# Side-chain swaps in a minibinder against a bacterial DUF559 protein

A phenylalanine, flanked by an asparagine and a serine, is the landmark of this largely helical site on a bacterial DUF559 domain-containing protein. The binder was a 64-residue miniprotein. Nothing was measured in a lab: every structure and binding effect here is a computational prediction.

Target: MTQLYNKDSEKEKRRLLRQNITKCETLLWEKLRDRQLENCKFRRQYSVDKFVIDFYSPELRLAIEIDGESHFEKGAVEYDKARQEFIESAKITFIRFTNNDVYGNFSGVLESIAEKIRELRE

Starting binder: MTLPELLAEAKRLIAEIYAYADANGLPRKGVFFYVDPEKDPPDLYRMKSELKRVDKEIFAKLAQ

Predicted structure:
């Protein structure tokens, strides 16, 4: 099976990963995409160094993550520590929400992101 | 309530919470983010709890 060695194979892998994204991530993306929130461009599943960020705005260096679904397993403490150190060194502003925040406070999550966007643009 | 009505209600509650924060010298930053029954003043707790209830209905309708 040689499909994994070409660009189409890598594109297919990225597509499958997106299909495994949680319902919370999918619904949040539907409100962030196409500059819908404060005219800010976000990218989904954005790779920075060797880390993947759920939603990222290059304009603002703003990273948004939803905990518990996208990337962590047992023994991931070292991965989280290295990731946090990288984020701090790259001067990325980081916002983390739980799935419960998105599920139970969706409008509040969106408004919190909007306020951060406005703050960073000051 | 219909989805449009729920979205309008959420917008109204967000504005109400912001007005409360401004009137009471509280920062707007993060004001929606955590409902704290022990630390939130009663009116703020009520508004945040109502917003949480409305948002659960919005989420349920969007997830259908």
């Amino acid at each position: 099976m040689t499909q994994l060695y070409n660009k189409d194979s890598e594109k297919e892998k990225r597509r499958l990963l997106r299909q495994n994204i949680t319902k919370c991530e999918t619904l949040l993306w539907e409100k962030l995409r196409d500059r819908q929130l404060e005219n800010c461009k976000f990218r989904r599943q954005y790779s920075v160094d060797k880390f993947v960020i759920d939603f990222y705005s290059p304009e603002l260096r703003l990273a948004i993550e939803i905990d518990g679904e996208s990337h962590f397993e047992k023994g991931a403490v070292e991965y989280d520590k290295a990731r946090q150190e990288f984020i701090e060194s790259a001067k990325i502003t980081f916002i983390r929400f739980t799935n419960n925040d998105v599920y139970g406070n969706f409008s509040g999550v969106l408004e919190s992101i909007a306020e951060k966007i406005r703050e960073l643009r000051e | 309530m219909t989805l449009p009505e729920l979205l309008a209600e959420a917008k109204r509650l967000i504005a109400e919470i912001y007005a409360y924060a401004d009137a009471n010298g509280l920062p707007r930053k993060g004001v929606f983010f955590y409902v704290d029954p022990e630390k939130d003043p009663p009116d703020l707790y009520r508004m945040k709890s109502e917003l949480k209830r409305v948002d659960k209905e919005i989420f349920a309708k969007l997830a259908q």

The starting design could not be placed on the target with confidence. Each trial made its swaps in the current lead, the best design up to then, and was compared with it.

## 1. K56→I

K56→I, in the binder's second helix, was expected to help greatly and gave a new lead. The complex now had a credible pose, with I56 resting against the target's Y103. A branched hydrocarbon probably suited that aromatic ring better than a flexible, charged lysine did.

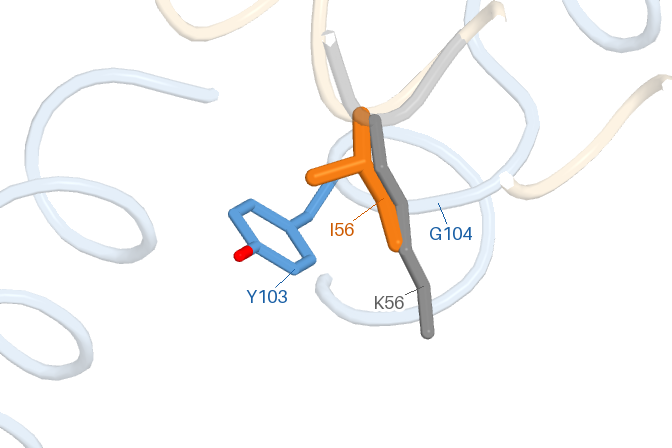
K56→I near target Y103 and G104, with the old side chain gray, the new one orange and target residues blue. These views use one predicted model apiece and draw its polar contacts as dashes; the text counts only contacts that most of the models share.

## 2. D55→Q

Next door, D55→Q was expected to hurt badly. The aspartate had nestled against target N105, F106 and S107, hydrogen-bonding to S107 and to the backbone of F106 and S107. With glutamine, the pose became uncertain. Its extra carbon may have carried the polar tip past those partners.

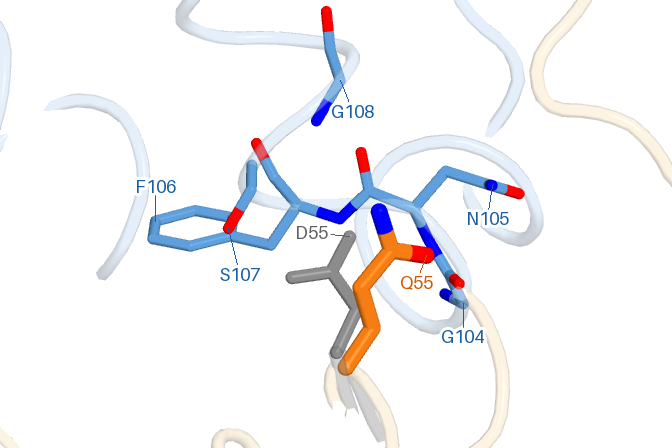
D55→Q laid onto the earlier pose, beside target N105, F106 and S107.

## 3. D55→Y

The prediction for D55→Y was also a heavy loss. No dependable pose remained. A bulky ring seemed a poor substitute for a short polar group tucked against the target's backbone.

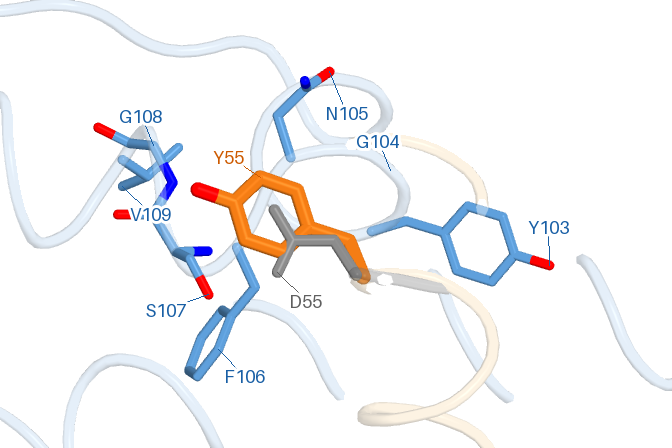
D55→Y laid onto the earlier pose, with target Y103 through V109.

## 4. F59→H

F59→H, a turn further along the second helix, was expected to hurt severely. Phenylalanine had touched target N20, C24, L27, V102 and Y103, a mostly nonpolar patch joining two distant stretches of sequence. Histidine left the placement unresolved, plausibly because its smaller, polar ring was costly to bury there.

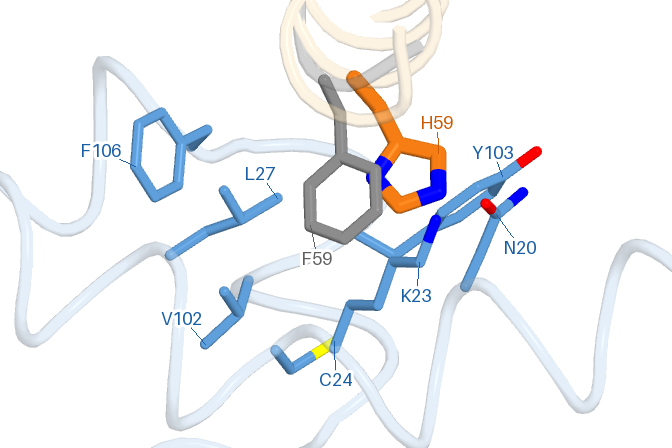
F59→H laid onto the earlier pose, among target C24, L27, V102 and Y103.

## 5. A63→W

Near the end of that helix, A63→W was expected to hurt. Alanine had made a backbone hydrogen bond with target K23, whereas tryptophan only leaned on the lysine. The added bulk apparently did not repay the lost bond.

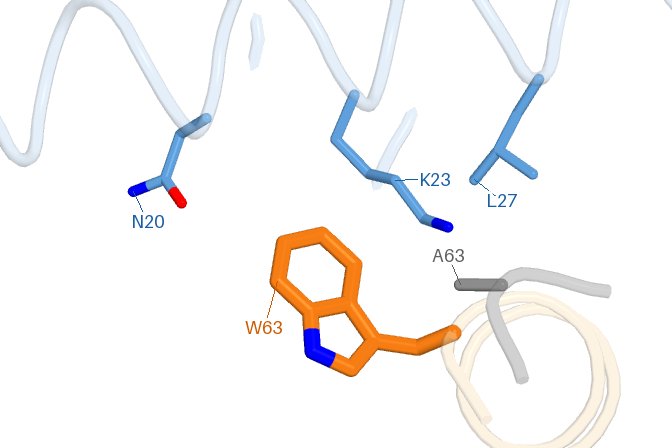
A63→W beside target N20, K23 and L27.

## 6. L62→M

L62→M, also in the second helix, was expected to help, and it was carried forward. Methionine kept leucine's contacts with target L27 and F106 and reached K31 as well. Its longer, unbranched chain probably extended the nonpolar contact without crowding it.

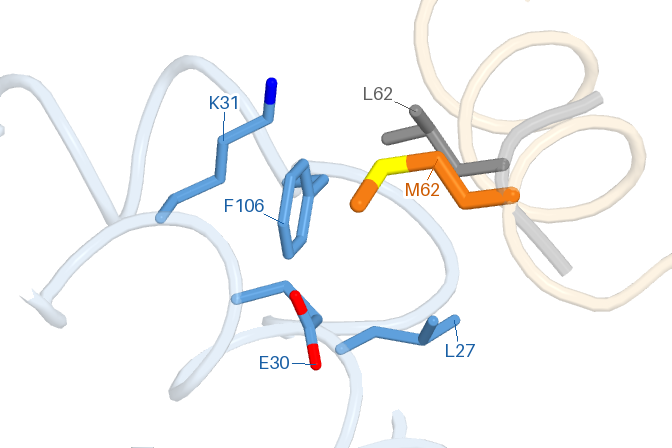
L62→M with target L27, K31 and F106.

## 7. F33→H

In the binder's loop, F33→H was predicted to hurt. Phenylalanine had lain against target F97, D101, N105, G108 and V109, but histidine only grazed D101 and N105. Binder F32 gained a backbone hydrogen bond to N105, which evidently did not offset the missing hydrophobic contact.

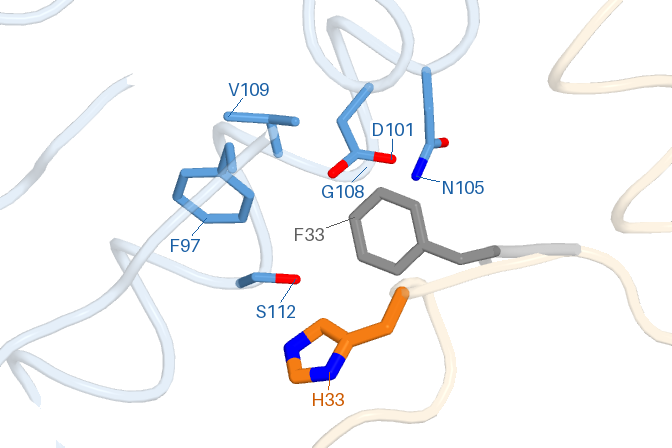
F33→H near target F97, D101, N105 and V109.

## 8. L7→W and D55→N

Together, L7→W and D55→N were expected to help, and both entered the lead. In the first helix, leucine had just brushed target K31, while tryptophan spread across K31, F106, S107 and L110.

Asparagine, about the size of aspartate, preserved the hydrogen bonds to S107 and the F106 and S107 backbone. It added one to N105, and its packing shifted to G104 and N105. Either the broad ring or the amide could have supplied the gain.

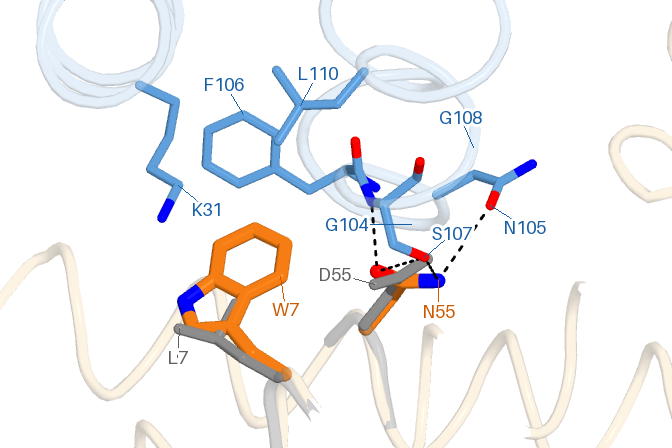
L7→W and D55→N around target K31, N105, F106, S107 and L110.

## 9. A63→F

A63→F was expected to hurt a great deal. The ring touched target K23 and L27, but the backbone hydrogen bond to K23 disappeared, as did binder M62's contact with K31. As with tryptophan, a large side chain seemed to disturb the seating of the helix end.

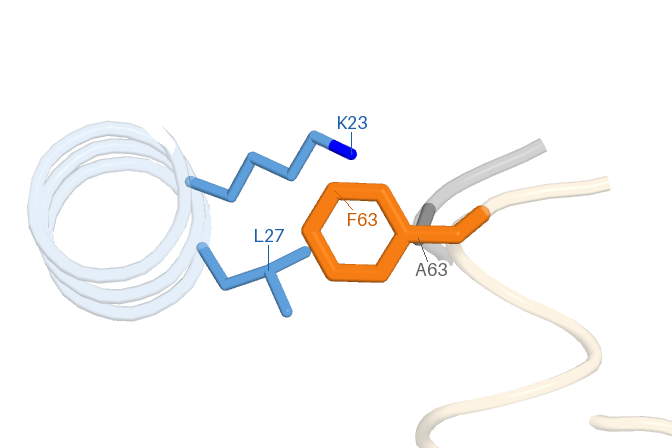
A63→F against target K23 and L27.

## 10. I14→Q and F59→Q

A large predicted loss followed I14→Q with F59→Q. In the first helix, I14 had contacted target S107 and E111, while F59 had covered C24, L27, V102 and Y103. The double variant had no reliable pose. Polarity at 59 was a likely culprit given trial 4, though the two swaps were not separated.

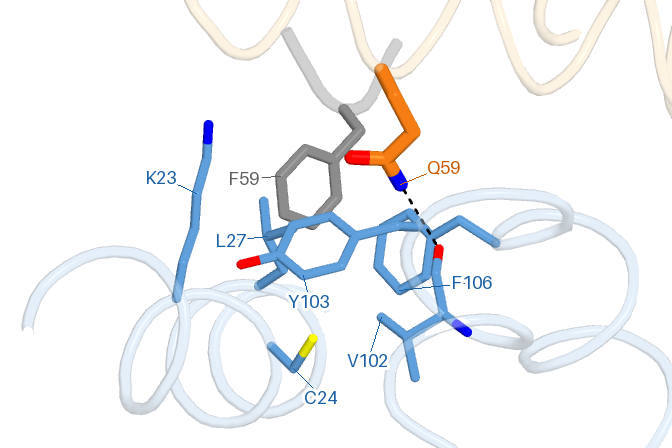
F59→Q among target C24, L27, V102 and Y103.

## 11. N55→Q

N55→Q was expected to be very damaging. Asparagine's hydrogen bonds to target N105, F106 and S107 gave way to an uncertain pose. Both residues are neutral amides, so this pointed to length: aspartate and asparagine fitted, while the longer glutamine and tyrosine apparently did not.

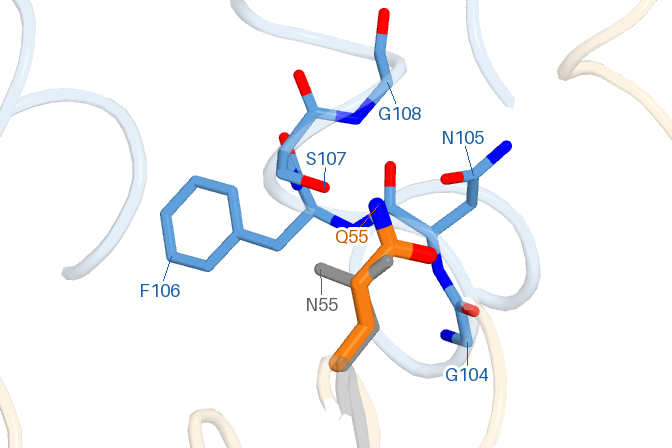
N55→Q laid onto the earlier pose, beside target G104 through G108.

## 12. M62→R

With M62→R, binding was expected to suffer greatly. Methionine had bridged target L27, K31 and F106, and the arginine variant could not be placed with any certainty. A positive charge beside two hydrophobic residues and a lysine was probably unwelcome.

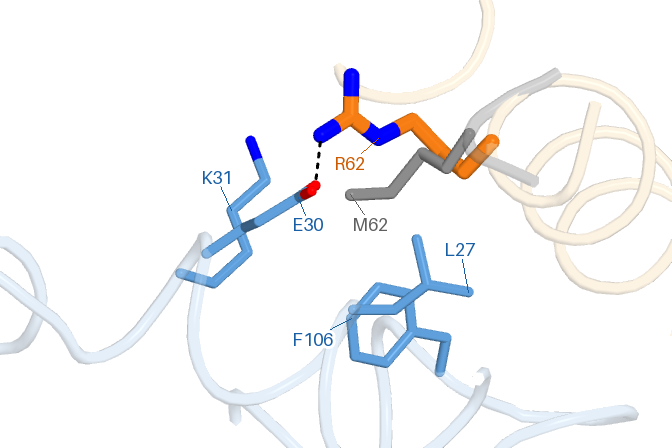
M62→R near target L27, K31 and F106.

## 13. M62→F

M62→F, too, was expected to hurt substantially. The ring kept target L27 but touched T26 and E30 in place of K31 and F106. Binder F59 lost its contact with V102, and A63 its hydrogen bond to K23. Being hydrophobic was seemingly not enough, as this spot accommodated leucine and methionine better than a rigid ring.

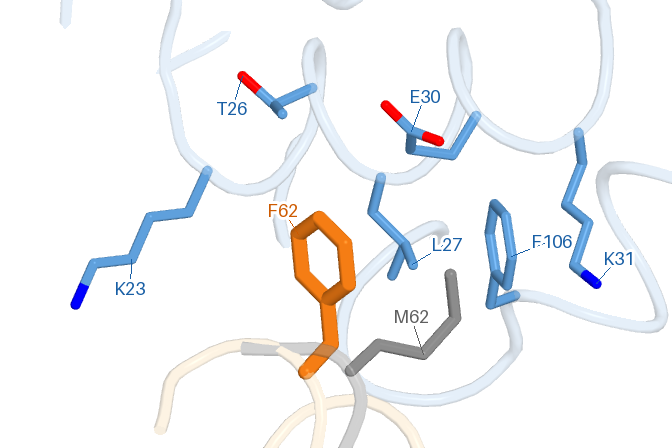
M62→F with target T26, L27, E30, K31 and F106.

## 14. W7→I

The swap W7→I brought a steep predicted decline. Tryptophan had spanned target K31, F106, S107 and L110, and with isoleucine the pose became doubtful. The smaller residue presumably could not cover that surface. Earlier leads had held a pose with leucine, however, so size alone did not explain the collapse.

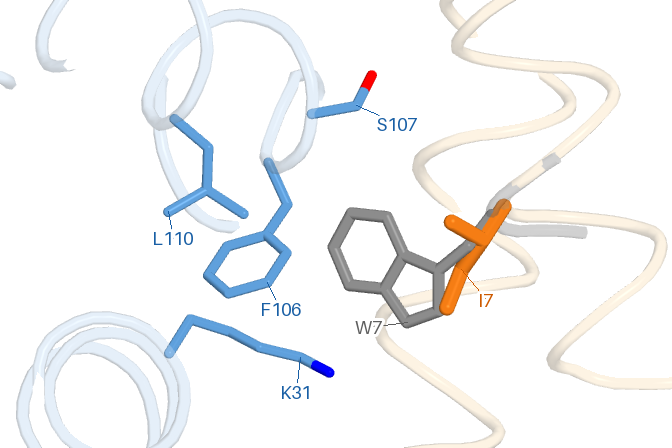
W7→I near target K31, F106, S107 and L110.

## 15. I14→Y and K52→H

Combining I14→Y with K52→H was expected to hurt considerably. Tyrosine gave up isoleucine's contact with target E111, sat against S107 and G108, and hydrogen-bonded to N105 and the G108 backbone. In the second helix, histidine turned lysine's faint touch on G104 into closer contact and a backbone hydrogen bond.

Meanwhile, binder Y18 lost its hydrogen bond to E111, and F32 came away from G108 and E111. The new bonds may have come at the neighbors' expense, though neither swap could be blamed alone.

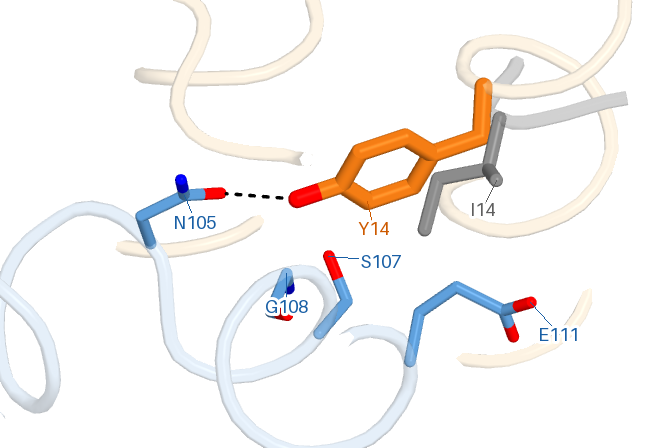
I14→Y beside target N105, S107, G108 and E111.

## 16. F32→Y

F32→Y, in the loop, was expected to make little difference, and it was not kept. Tyrosine retained the contacts with target G108 and E111 and added hydrogen bonds to E115 and the S112 backbone, while binder Y34 came to rest on D101. The backbone bond to N105 was lost. These changes seemed to cancel, perhaps because exposed polar groups bond nearly as well with water.

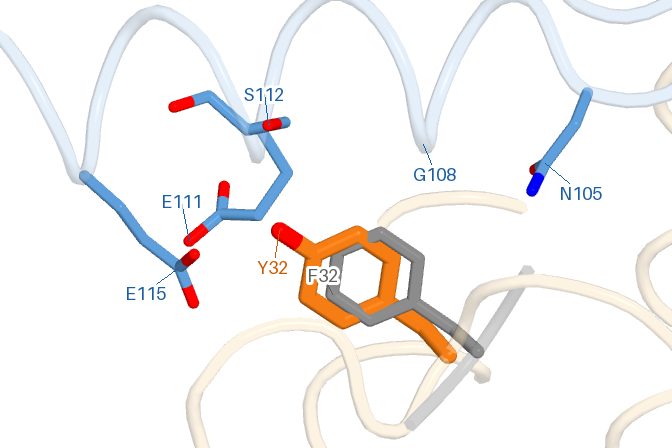
F32→Y with target N105, G108, E111, S112 and E115.

## 17. Y18→H and F59→M

Y18→H paired with F59→M was expected to hurt markedly. From the first helix, tyrosine had hydrogen-bonded to target E111 and E115, whereas the shorter histidine only skimmed E115. Methionine kept L27 and Y103 and gained F106, but lost C24 and V102.

Binder N55 also slipped off G104, and I56 off Y103. A close approach between binder K29 and target K116, both positive, went away, but any relief was apparently outweighed. The loss could not be assigned to either swap.

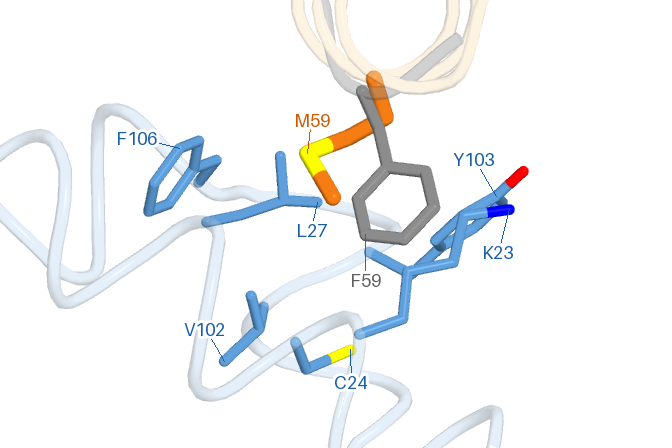
F59→M among target C24, L27, V102, Y103 and F106.

## The resulting design

The best design came from trial 8 and carried L7→W, D55→N, K56→I and L62→M. It was predicted to bind far better than the start, with a confidently modelled interface.

Final binder: MTLPELWAEAKRLIAEIYAYADANGLPRKGVFFYVDPEKDPPDLYRMKSELKRVNIEIFAKMAQ

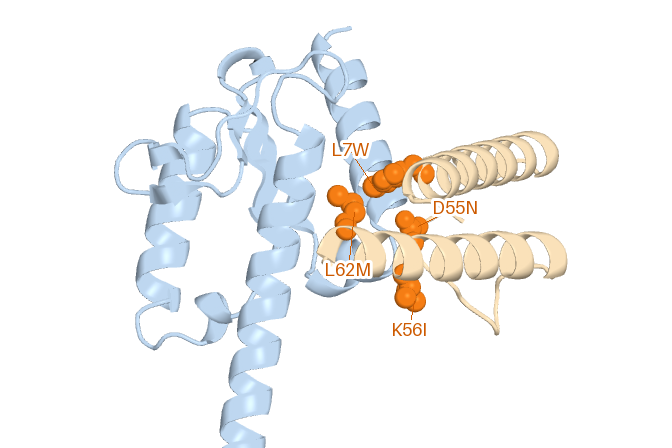
The final complex, with the target pale blue, the binder pale orange and side chains that differ from the start as orange spheres.

## What this target wants

The predictions favor hydrophobic side chains fitted around a short polar anchor. That anchor is binder position 55, where asparagine or aspartate bonds to the backbone of target F106 and S107. Around it, they favor tryptophan at 7 and flexible methionine at 62 against F106 and K31, isoleucine at 56 on Y103, phenylalanine at 59 over C24, L27, V102 and Y103, and phenylalanine at 33 against F97 and V109.

At the edges, small alanine at 63 preserves the backbone bond to K23, and position 32 accepts phenylalanine or tyrosine. I14 and Y18, which meet target E111, look worth keeping, although each was changed only alongside another swap.

The models argue against longer residues at 55, polar replacements at 33 or 59, isoleucine at 7, arginine at 62, and aromatic rings at 62 or 63. They also give little reason to chase extra hydrogen bonds at the cost of existing contacts.